Interviewer: The target is an FR47-like protein from Pseudosporangium ferrugineum: MPSPSPRRAAVTSFPGYVAVAADVDRGWLDSWTGDGGLGAPLSPSFLCALEEILRLEAGSIDAVVLAPPLDGDPPMELTPLDAGTHPRLVRARRYRTGVRAWSCGPAILVIGRGLAGRWEVAVEVDEPARNRGLGRSLARAARHLVPDGRPLWAQVAPGNAASLRAFLAAGYTPVGAEVLLLPREFPGAVAAVP

The starting nanobody, numbered sequentially along its chain, is: QVQLVESGGGLAKPGGSLRLSCVATGTNFRILSAGWYRQAPGKDRELVAEITSSGSTIYADSVKGRFTISRDDAKNAVYLQMSDLKSEDTAVYYCNILVEKYSRRRTRPSEYWGQGTRVTVSS

Co-folded model of the target and the binder:
Amino acid sequence: MPSPSPRRAAVTSFPGYVAVAADVDRGWLDSWTGDGGLGAPLSPSFLCALEEILRLEAGSIDAVVLAPPLDGDPPMELTPLDAGTHPRLVRARRYRTGVRAWSCGPAILVIGRGLAGRWEVAVEVDEPARNRGLGRSLARAARHLVPDGRPLWAQVAPGNAASLRAFLAAGYTPVGAEVLLLPREFPGAVAAVP
Amino acid sequence: QVQLVESGGGLAKPGGSLRLSCVATGTNFRILSAGWYRQAPGKDRELVAEITSSGSTIYADSVKGRFTISRDDAKNAVYLQMSDLKSEDTAVYYCNILVEKYSRRRTRPSEYWGQGTRVTVSS
């Protein structure tokens, strides 16, 4: 059985502006936004309607943070990782292109091109080493590594207060919230899970 | 400044082969990573293949086993060997590179896109 191409959608809410990246009829979309409410596109009723019409599943509503680039070399040593084969990078590749990654001891820094071509960062620190400031240092170091001096974006899951604090301390500013809608997973159906 | 010259596109029959080339010209740079992307009419641009600075490769599922990306750092060139072509491979193909310019110990790369080369697969 041929698999259909993966489909995805996203709803991103900014102050005074909402972006809906979805393959839906414009008239249907307008029926939901006709009152001009700034919170409606992230409402449970709208997201459920999107899931039904697209046959996708909404994930968490993440905080979106953004930082300007920093000039010069990162103020720490980073060891480049082979983005093509490293086990921790397989997930990054499902939804990002141009992925580059580095290690710093028990931590990994990943930068990739995400939705709408924006450069996005993720930081992972192994559990024994967490809460030692390494996440903050890597999030700040990433600002030196973004191509062409472009802004650097991050999404932070709800409830991950440590990660949010690290990004804020590294000079990132909250700018909105975002939810991705992705194909539903079936038991025993594995596309490329490592 | 770095400039990209793409070549090798054109018309092919199903089951045929084409080889795309992307040559980066300029001074005092190296290619960190490179990729080929494609855009069919009415569709979004999608990744076809990427190659890292260490030579590791990544392919879209739709082209695995049929396409091969490679690089030649002495020529600052990136290639896409396309075999067993299908009508679904019809698209405009774009080269993308990230480069590091050797000026005063910079680590921030610059991104360049080619102008695109058309590949048409039809009987």
């Amino acid at each position: 059985m041929p698999s259909p191409s993966p489909r995805r959608a996203a709803v991103t809410s900014f102050p005074g502006y909402v972006a809906v990246a979805a393959d839906v009829d414009r008239g249907w979309l307008d029926s939901w936004t006709g009152d001009g409410g700034l919170g409606a596109p992230l409402s449970p009723s709208f997201l459920c309607a999107l899931e039904e019409i697209l046959r996708l599943e909404a994930g968490s509503i993440d905080a979106v943070v953004l930082a300007p680039p920093l000039d010069g070399d990162p103020p720490m040593e980073l060891t480049p990782l082979d983005a093509g084969t490293h086990p921790r990078l397989v997930r990054a590749r499902r939804y990002r292109t141009g992925v580059r990654a580095w290690s710093c001891g028990p931590a990994i820094l990943v930068i990739g091109r995400g939705l709408a071509g924006r450069w996005e960062v993720a930081v992972e620190v192994d559990e024994p080493a967490r809460n030692r400031g390494l996440g903050r240092s890597l999030a700040r170091a990433a600002r030196h590594l973004v191509p062409d001096g472009r802004p650097l974006w991050a999404q932070v899951a709800p409830g991950n207060a440590a990660s949010l604090r690290a990004f804020l301390a590294a000079g990132y500013t909250p700018v909105g919230a975002e939810v991705l809608l992705l194909p539903r997973e079936f038991p025993g159906a594995v596309a490329a899970v490592p | 400044q770095v400039q990209l010259v793409e070549s090798g596109g054109g018309l092919a029959k199903p089951g045929g082969s084409l080889r795309l080339s992307c040559v980066a010209t300029g001074t005092n740079f190296r290619i960190l990573s490179a990729g080929w992307y494609r855009q069919a009419p009415g569709k979004d641009r999608e990744l076809v293949a990427e190659i890292t600075s260490s030579g590791s490769t990544i392919y879209a599922d739709s082209v695995k086993g049929r396409f091969t990306i490679s690089r030649d750092d002495a020529k600052n060139a990136v290639y896409l060997q396309m075999s067993d072509l299908k009508s679904e491979d019809t698209a405009v193909y774009y080269c993308n590179i990230l480069v590091e310019k050797y000026s005063r110990r910079r680590t921030r790369p610059s991104e360049y896109w080619g102008q695109g080369t058309r590949v048409t697969v039809s009987s």

Designer: All structures and binding effects here are computed, not measured.

Interviewer: Is E111V, in the binder's CDR3, favourable or unfavourable for binding?

Designer: Strongly unfavourable, by prediction. Glu111 forms salt bridges with the target's Arg113 and Arg150, and its backbone hydrogen-bonds to target Asp148. Valine cannot pair with those arginines, which may be why the variant has no reliable placement on the target. The starting design remains the parent.

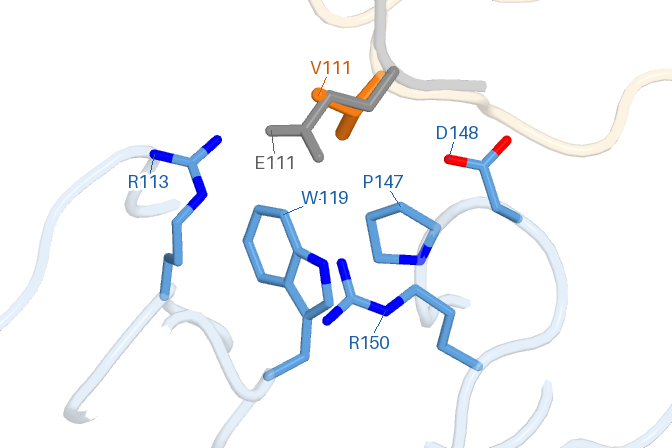
E111V overlaid on the parent's pose near target Arg113, Asp148 and Arg150, with the old side chain gray, the new one orange and target residues blue. Only one of the repeated predictions is pictured each time, with dashes for its possible hydrogen bonds; the discussion ignores those that don't recur across predictions.

Interviewer: Should I expect E50L/S110R to boost binding?

Designer: No, expect a steep decline. In the parent, Glu50 in CDR2 hydrogen-bonds to the backbone of target Gly98, and Ser110 in CDR3 to target Asp148. The variant finds no convincing binding mode and is dropped. Leucine's side chain cannot hydrogen-bond, but either mutation could be responsible.

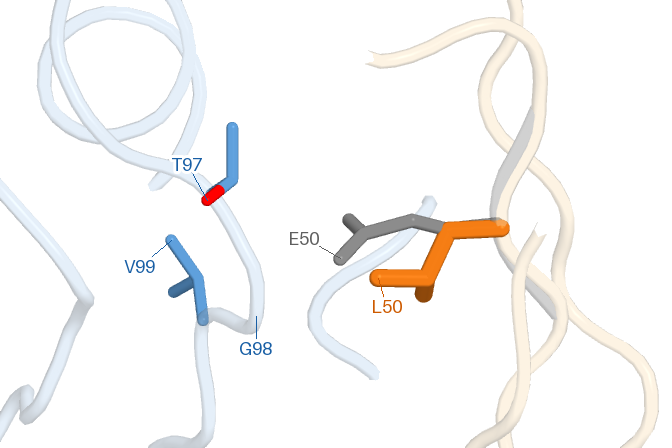
E50L overlaid on the parent's pose beside target Thr97, Gly98 and Val99.

Interviewer: Does S33V strengthen the binder's hold?

Designer: Yes, predicted binding strengthens. Ser33 in CDR1 makes no consistent contact, whereas valine brushes the target's Gly98, Val99 and Arg100. The contact is light, but a small nonpolar side chain plausibly fills spare room there. This design becomes the parent.

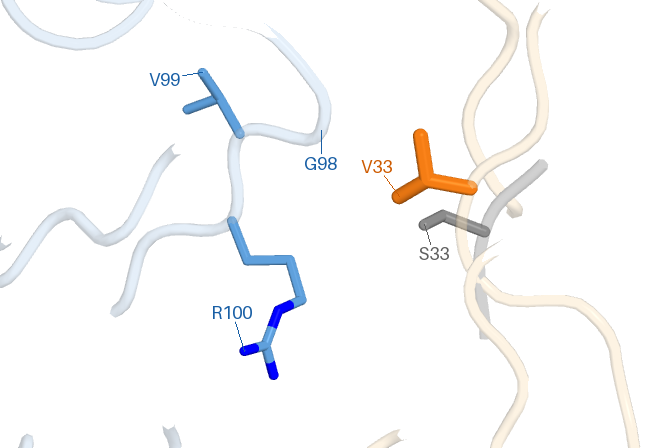
S33V beside target Gly98, Val99 and Arg100.

Interviewer: How would you rate E50M?

Designer: As very unfavourable in the model, so the parent stays. No dependable complex emerges. Methionine is about as long as glutamate but lacks the carboxylate, suggesting that length alone cannot replace the hydrogen bond to the target's Gly98 backbone.

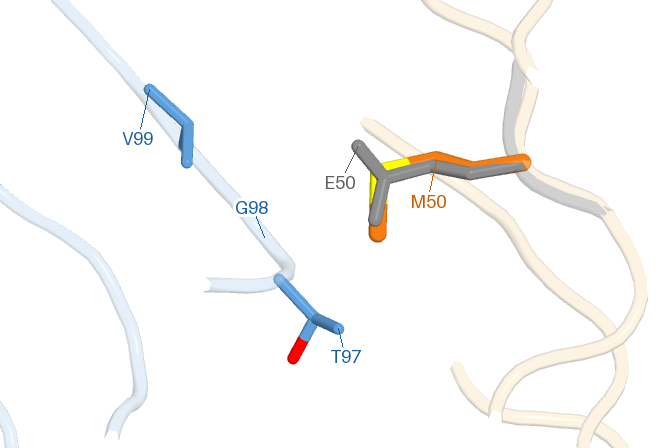
E50M overlaid on the parent's pose near target Thr97, Gly98 and Val99.

Interviewer: Is a boost likely from E50D?

Designer: No, a large drop is predicted, with no trustworthy pose, and the mutation is discarded. Aspartate keeps the charge but is one carbon shorter, so it may fail to reach target Gly98. The position seems to need both glutamate's chemistry and its reach.

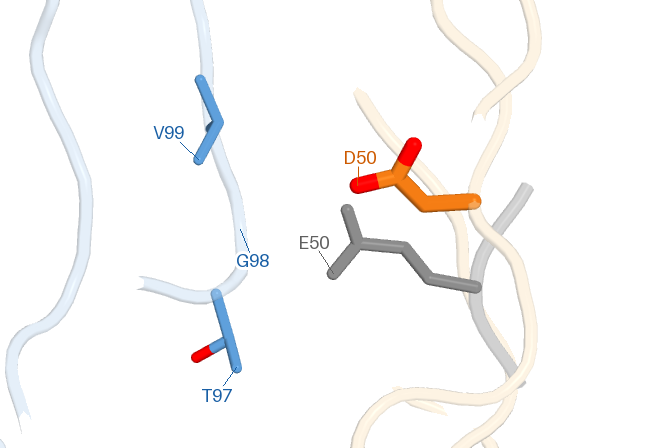
E50D with target Thr97, Gly98 and Val99.

Interviewer: Does P109Y tighten the grip on the target?

Designer: Yes, the computed grip is tighter, and this is the new parent. Pro109 in CDR3 rests against target Pro147 and makes a backbone-to-backbone hydrogen bond with target Asp148. Tyrosine keeps both and also reaches target Leu145, probably gaining from its broad ring covering more nonpolar surface.

Nearby contacts shift too. The binder's Leu98 trades target Trp119 for Arg100, and the binder's Arg108 loses its salt bridge to target Asp71 and its hydrogen bond to the target's Leu70 backbone.

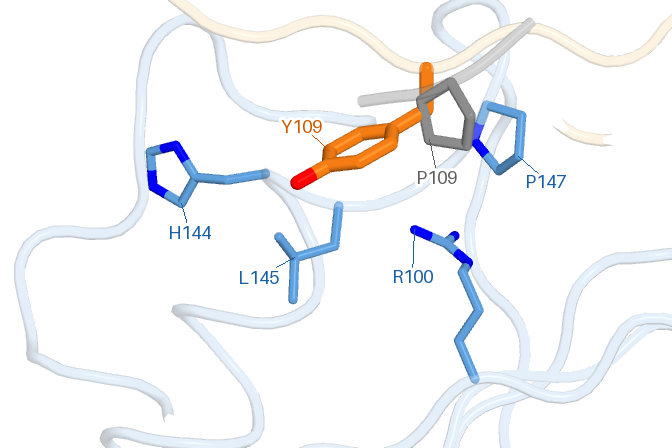
P109Y among target Arg100, His144, Leu145 and Pro147.

Interviewer: Is S54G favourable or unfavourable?

Designer: Neither; it looks neutral in the prediction, and the parent is unchanged. Ser54 in CDR2 sits against target Asp82, hydrogen-bonding through both side chain and backbone. Glycine retains only the backbone bond, so the hydroxyl appears dispensable.

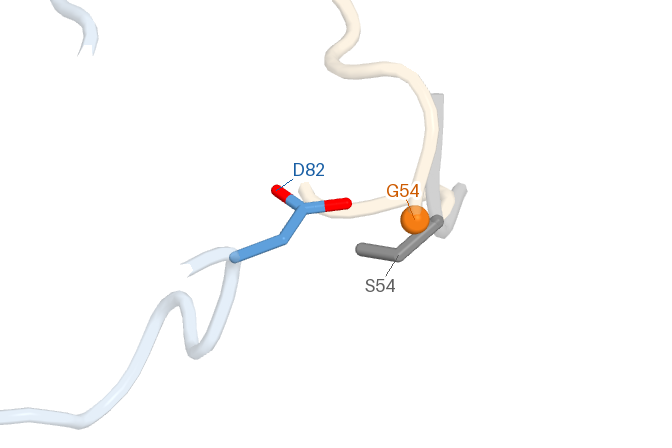
S54G next to target Asp82.

Interviewer: Should I expect better binding from S110H?

Designer: No, expect no real change. Histidine hydrogen-bonds to target Asp148 just as serine does, so the position apparently accepts a larger side chain that preserves the bond. The parent keeps serine.

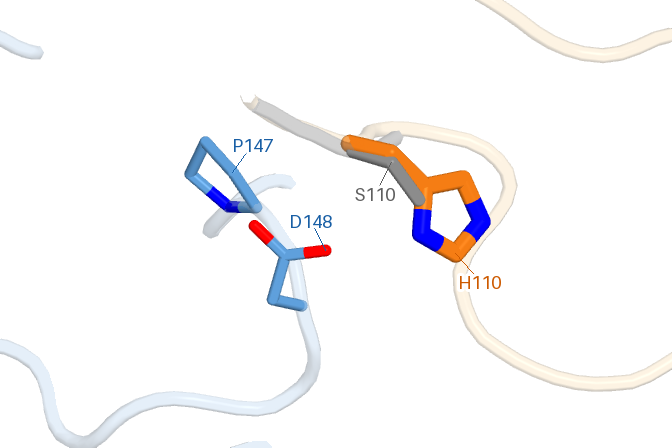
S110H beside target Pro147 and Asp148.

Interviewer: Does L98I/R105G, both in CDR3, strengthen binding?

Designer: Yes, modelled binding improves, and both mutations carry forward. Leu98 lies against the target's Arg100 and Pro147. Isoleucine, which branches closer to the backbone, keeps Arg100 and exchanges Pro147 for target Gly98 and Trp119. Position 105 only grazes target Asp73, whether it is arginine or glycine. A better nonpolar fit at 98 is plausible, but neither mutation appears alone, so the credit cannot be assigned.

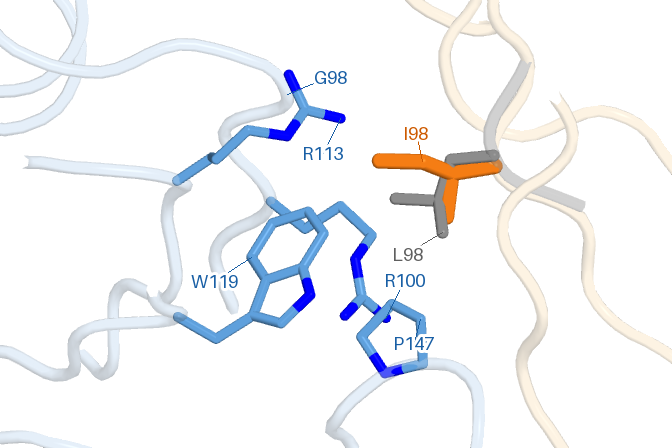
L98I among target Gly98, Arg100, Trp119 and Pro147.

Interviewer: Which way does N96I move binding?

Designer: In an unfavourable direction, according to the prediction, so it is set aside. Asn96 in CDR3 hydrogen-bonds to target Arg113, while isoleucine hardly meets it. The binder's Ile98 also loses contact with target Arg100, although its Glu50 gains contact with target Thr97. The likely cost is taking a polar partner away from a charged side chain.

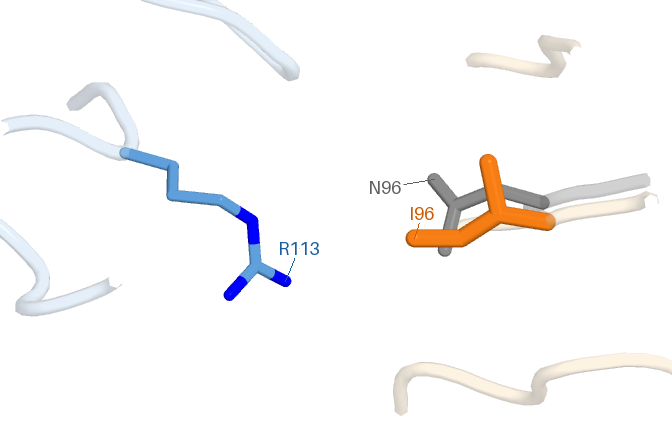
N96I facing target Arg113.

Interviewer: Can I expect a boost from S53E/Y102R?

Designer: No, expected binding is about the same, and the parent stands. Ser53 in CDR2 hydrogen-bonds to target Asp82, whereas glutamate makes no lasting contact. The binder's Ser56 also loses its bond to the target's Gly84 backbone. Position 102 in CDR3 has no stable contact as either tyrosine or arginine. The lost bonds seem to matter little here.

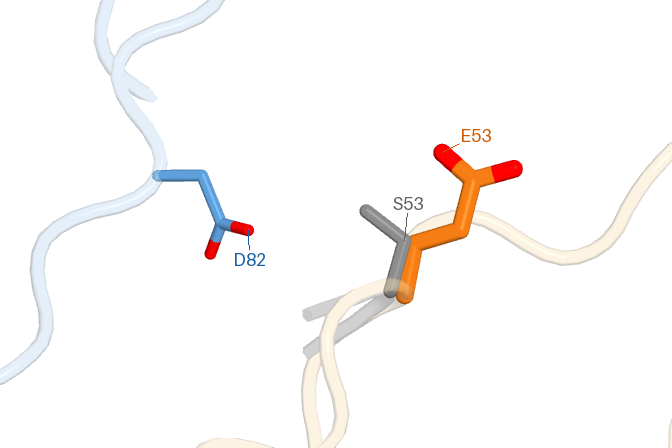
S53E near target Asp82.

Interviewer: Does E111W strengthen the hold?

Designer: No, predicted binding is far weaker, with no credible pose, so Glu111 stays. Tryptophan offers much more surface than valine but likewise cannot form salt bridges with target Arg113 and Arg150. That points to charge as the missing ingredient.

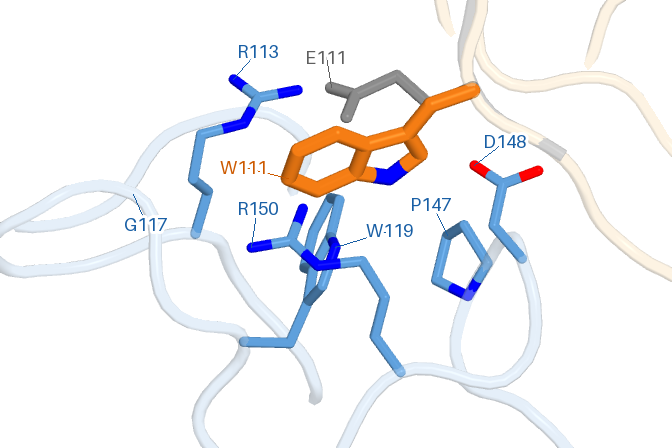
E111W overlaid on the parent's pose near target Arg113, Trp119, Asp148 and Arg150.

Interviewer: Is S54M/E111R favourable or unfavourable?

Designer: It is computed to be highly unfavourable and is rejected. The binder cannot be placed reliably. Arginine at 111 would put a positive charge beside target Arg113 and Arg150, and methionine at 54 would put bulk where serine meets target Asp82. The earlier results at 111 make the charge reversal a likely cause, but the methionine could contribute.

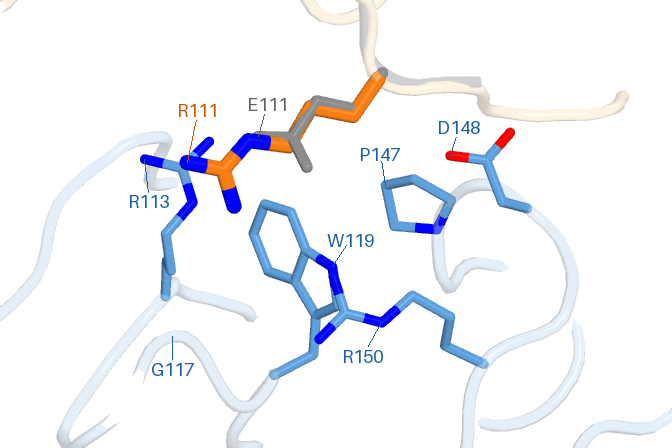
E111R overlaid on the parent's pose near target Arg113, Asp148 and Arg150.

Interviewer: Should I expect S53E alone to improve binding?

Designer: No, expect little change, and we keep the parent. Where serine hydrogen-bonds to target Asp82, glutamate manages a bond through its backbone but brings a like charge close. The binder's Tyr109 also loses contact with target Pro147. Position 53 seems forgiving even of a mismatched charge.

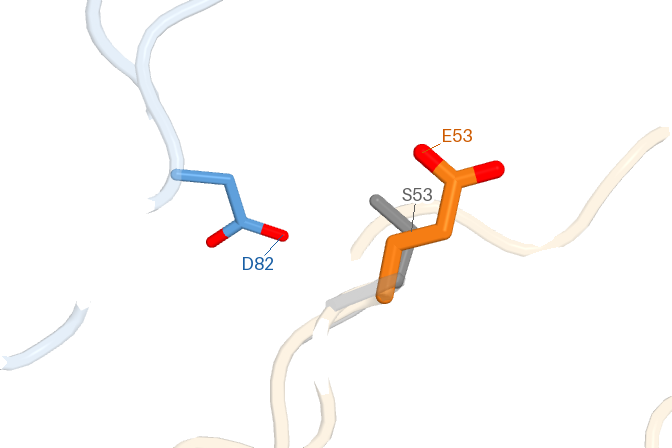
S53E alongside target Asp82.

Interviewer: Does E50H help the binder hold on?

Designer: No, the modelled hold is much weaker, with no convincing placement, so Glu50 remains. Histidine can hydrogen-bond, but it has neither glutamate's shape nor its negative charge. Polarity alone appears insufficient at the target's Gly98 backbone.

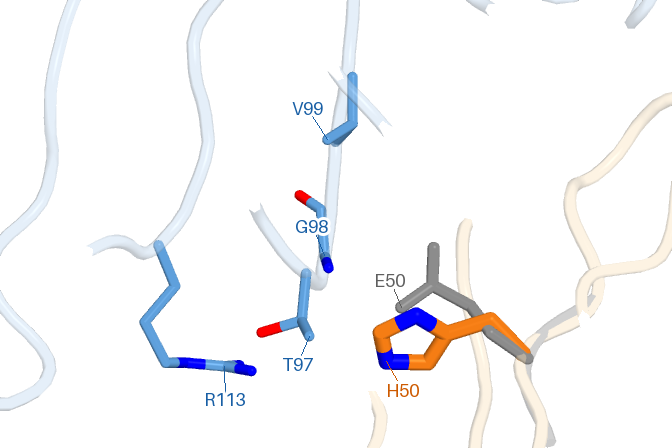
E50H overlaid on the parent's pose near target Thr97, Gly98, Val99 and Arg113.

Interviewer: What is the verdict on S53Y/G105R?

Designer: Neutral by prediction, so neither is adopted. Tyrosine at 53 gives up serine's hydrogen bond and only skims target Asp82. Restoring arginine at 105 replaces glycine's faint touch on target Asp73 with no persistent contact. Meanwhile the binder's Thr107 settles against target Asp148 and its Arg108 forms a salt bridge with target Asp73, so gains and losses may cancel.

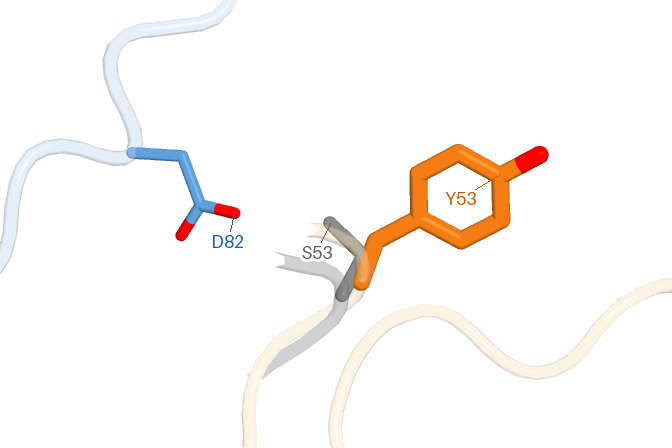
S53Y beside target Asp82.

Interviewer: Would you expect a boost from T57A?

Designer: No, computed binding holds level, and the parent is retained. Thr57 in CDR2 has no regular contact, and alanine just grazes target Arg93. The binder's neighbouring Ser56 gains hydrogen bonds to Arg93 while losing its bond to the target's Gly84 backbone, apparently an even trade.

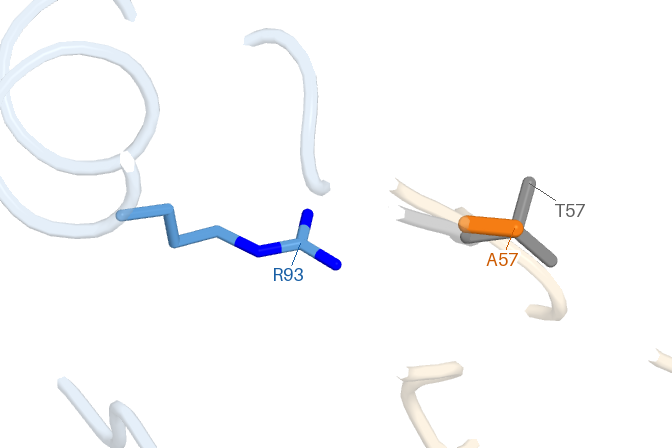
T57A near target Arg93.

Interviewer: Does L32F/S54N strengthen binding?

Designer: No, it is predicted to weaken sharply, and the pair is dropped. In CDR1, phenylalanine presses against target Arg100, which Leu32 only brushes. Asparagine at 54 still touches target Asp82 but loses all of serine's hydrogen bonds to it, including the backbone bond that glycine keeps. That loss may matter, or the larger ring at 32 may disturb the fit; the two effects cannot be separated.

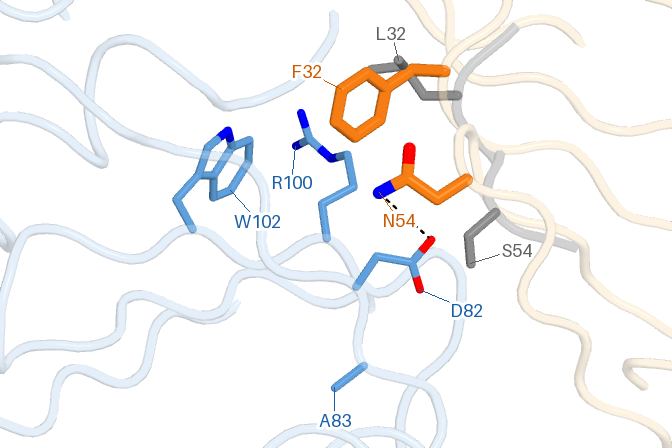
L32F/S54N with target Asp82, Ala83, Arg100 and Trp102.

Interviewer: Which design is best overall?

Designer: The one carrying S33V/L98I/R105G/P109Y. It is predicted to bind far better than the start, with a confidently modelled interface. Its sequence is: QVQLVESGGGLAKPGGSLRLSCVATGTNFRILVAGWYRQAPGKDRELVAEITSSGSTIYADSVKGRFTISRDDAKNAVYLQMSDLKSEDTAVYYCNIIVEKYSRGRTRYSEYWGQGTRVTVSS

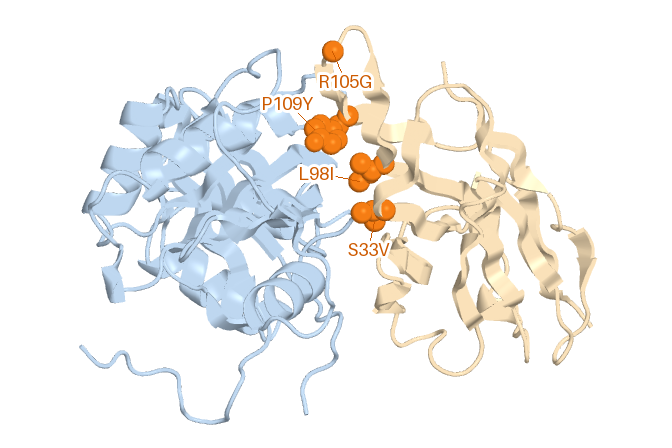
The final complex, with the target pale blue, the binder pale orange and side chains that differ from the start shown as orange spheres.

Interviewer: What does this target want from a binder?

Designer: The predictions favor keeping a polar core: binder Glu111 paired with target Arg113 and Arg150, binder Glu50 reaching the target's Gly98 backbone, and binder Asn96 bonded to Arg113. In the best design, framework Tyr37 also bonds to Arg113, while the binder's Leu47 and Ile58 rest on target Thr97 and Arg93, though none of these three is varied.

Around that core, they favor well-fitted packing: valine at binder position 33 against target Arg100, and tyrosine at 109 over target Leu145 and Pro147. Isoleucine at 98 against target Trp119 also looks suitable, though its gain comes together with R105G. Position 110 accepts serine or histidine as a partner for target Asp148, and positions 53 and 57 look tolerant.

The predictions argue against removing the negative charge at 111, replacing Glu50 even with aspartate, or making position 96 nonpolar. Serine or glycine is the safer choice at 54, since larger residues there appear only in paired mutations that fare much worse.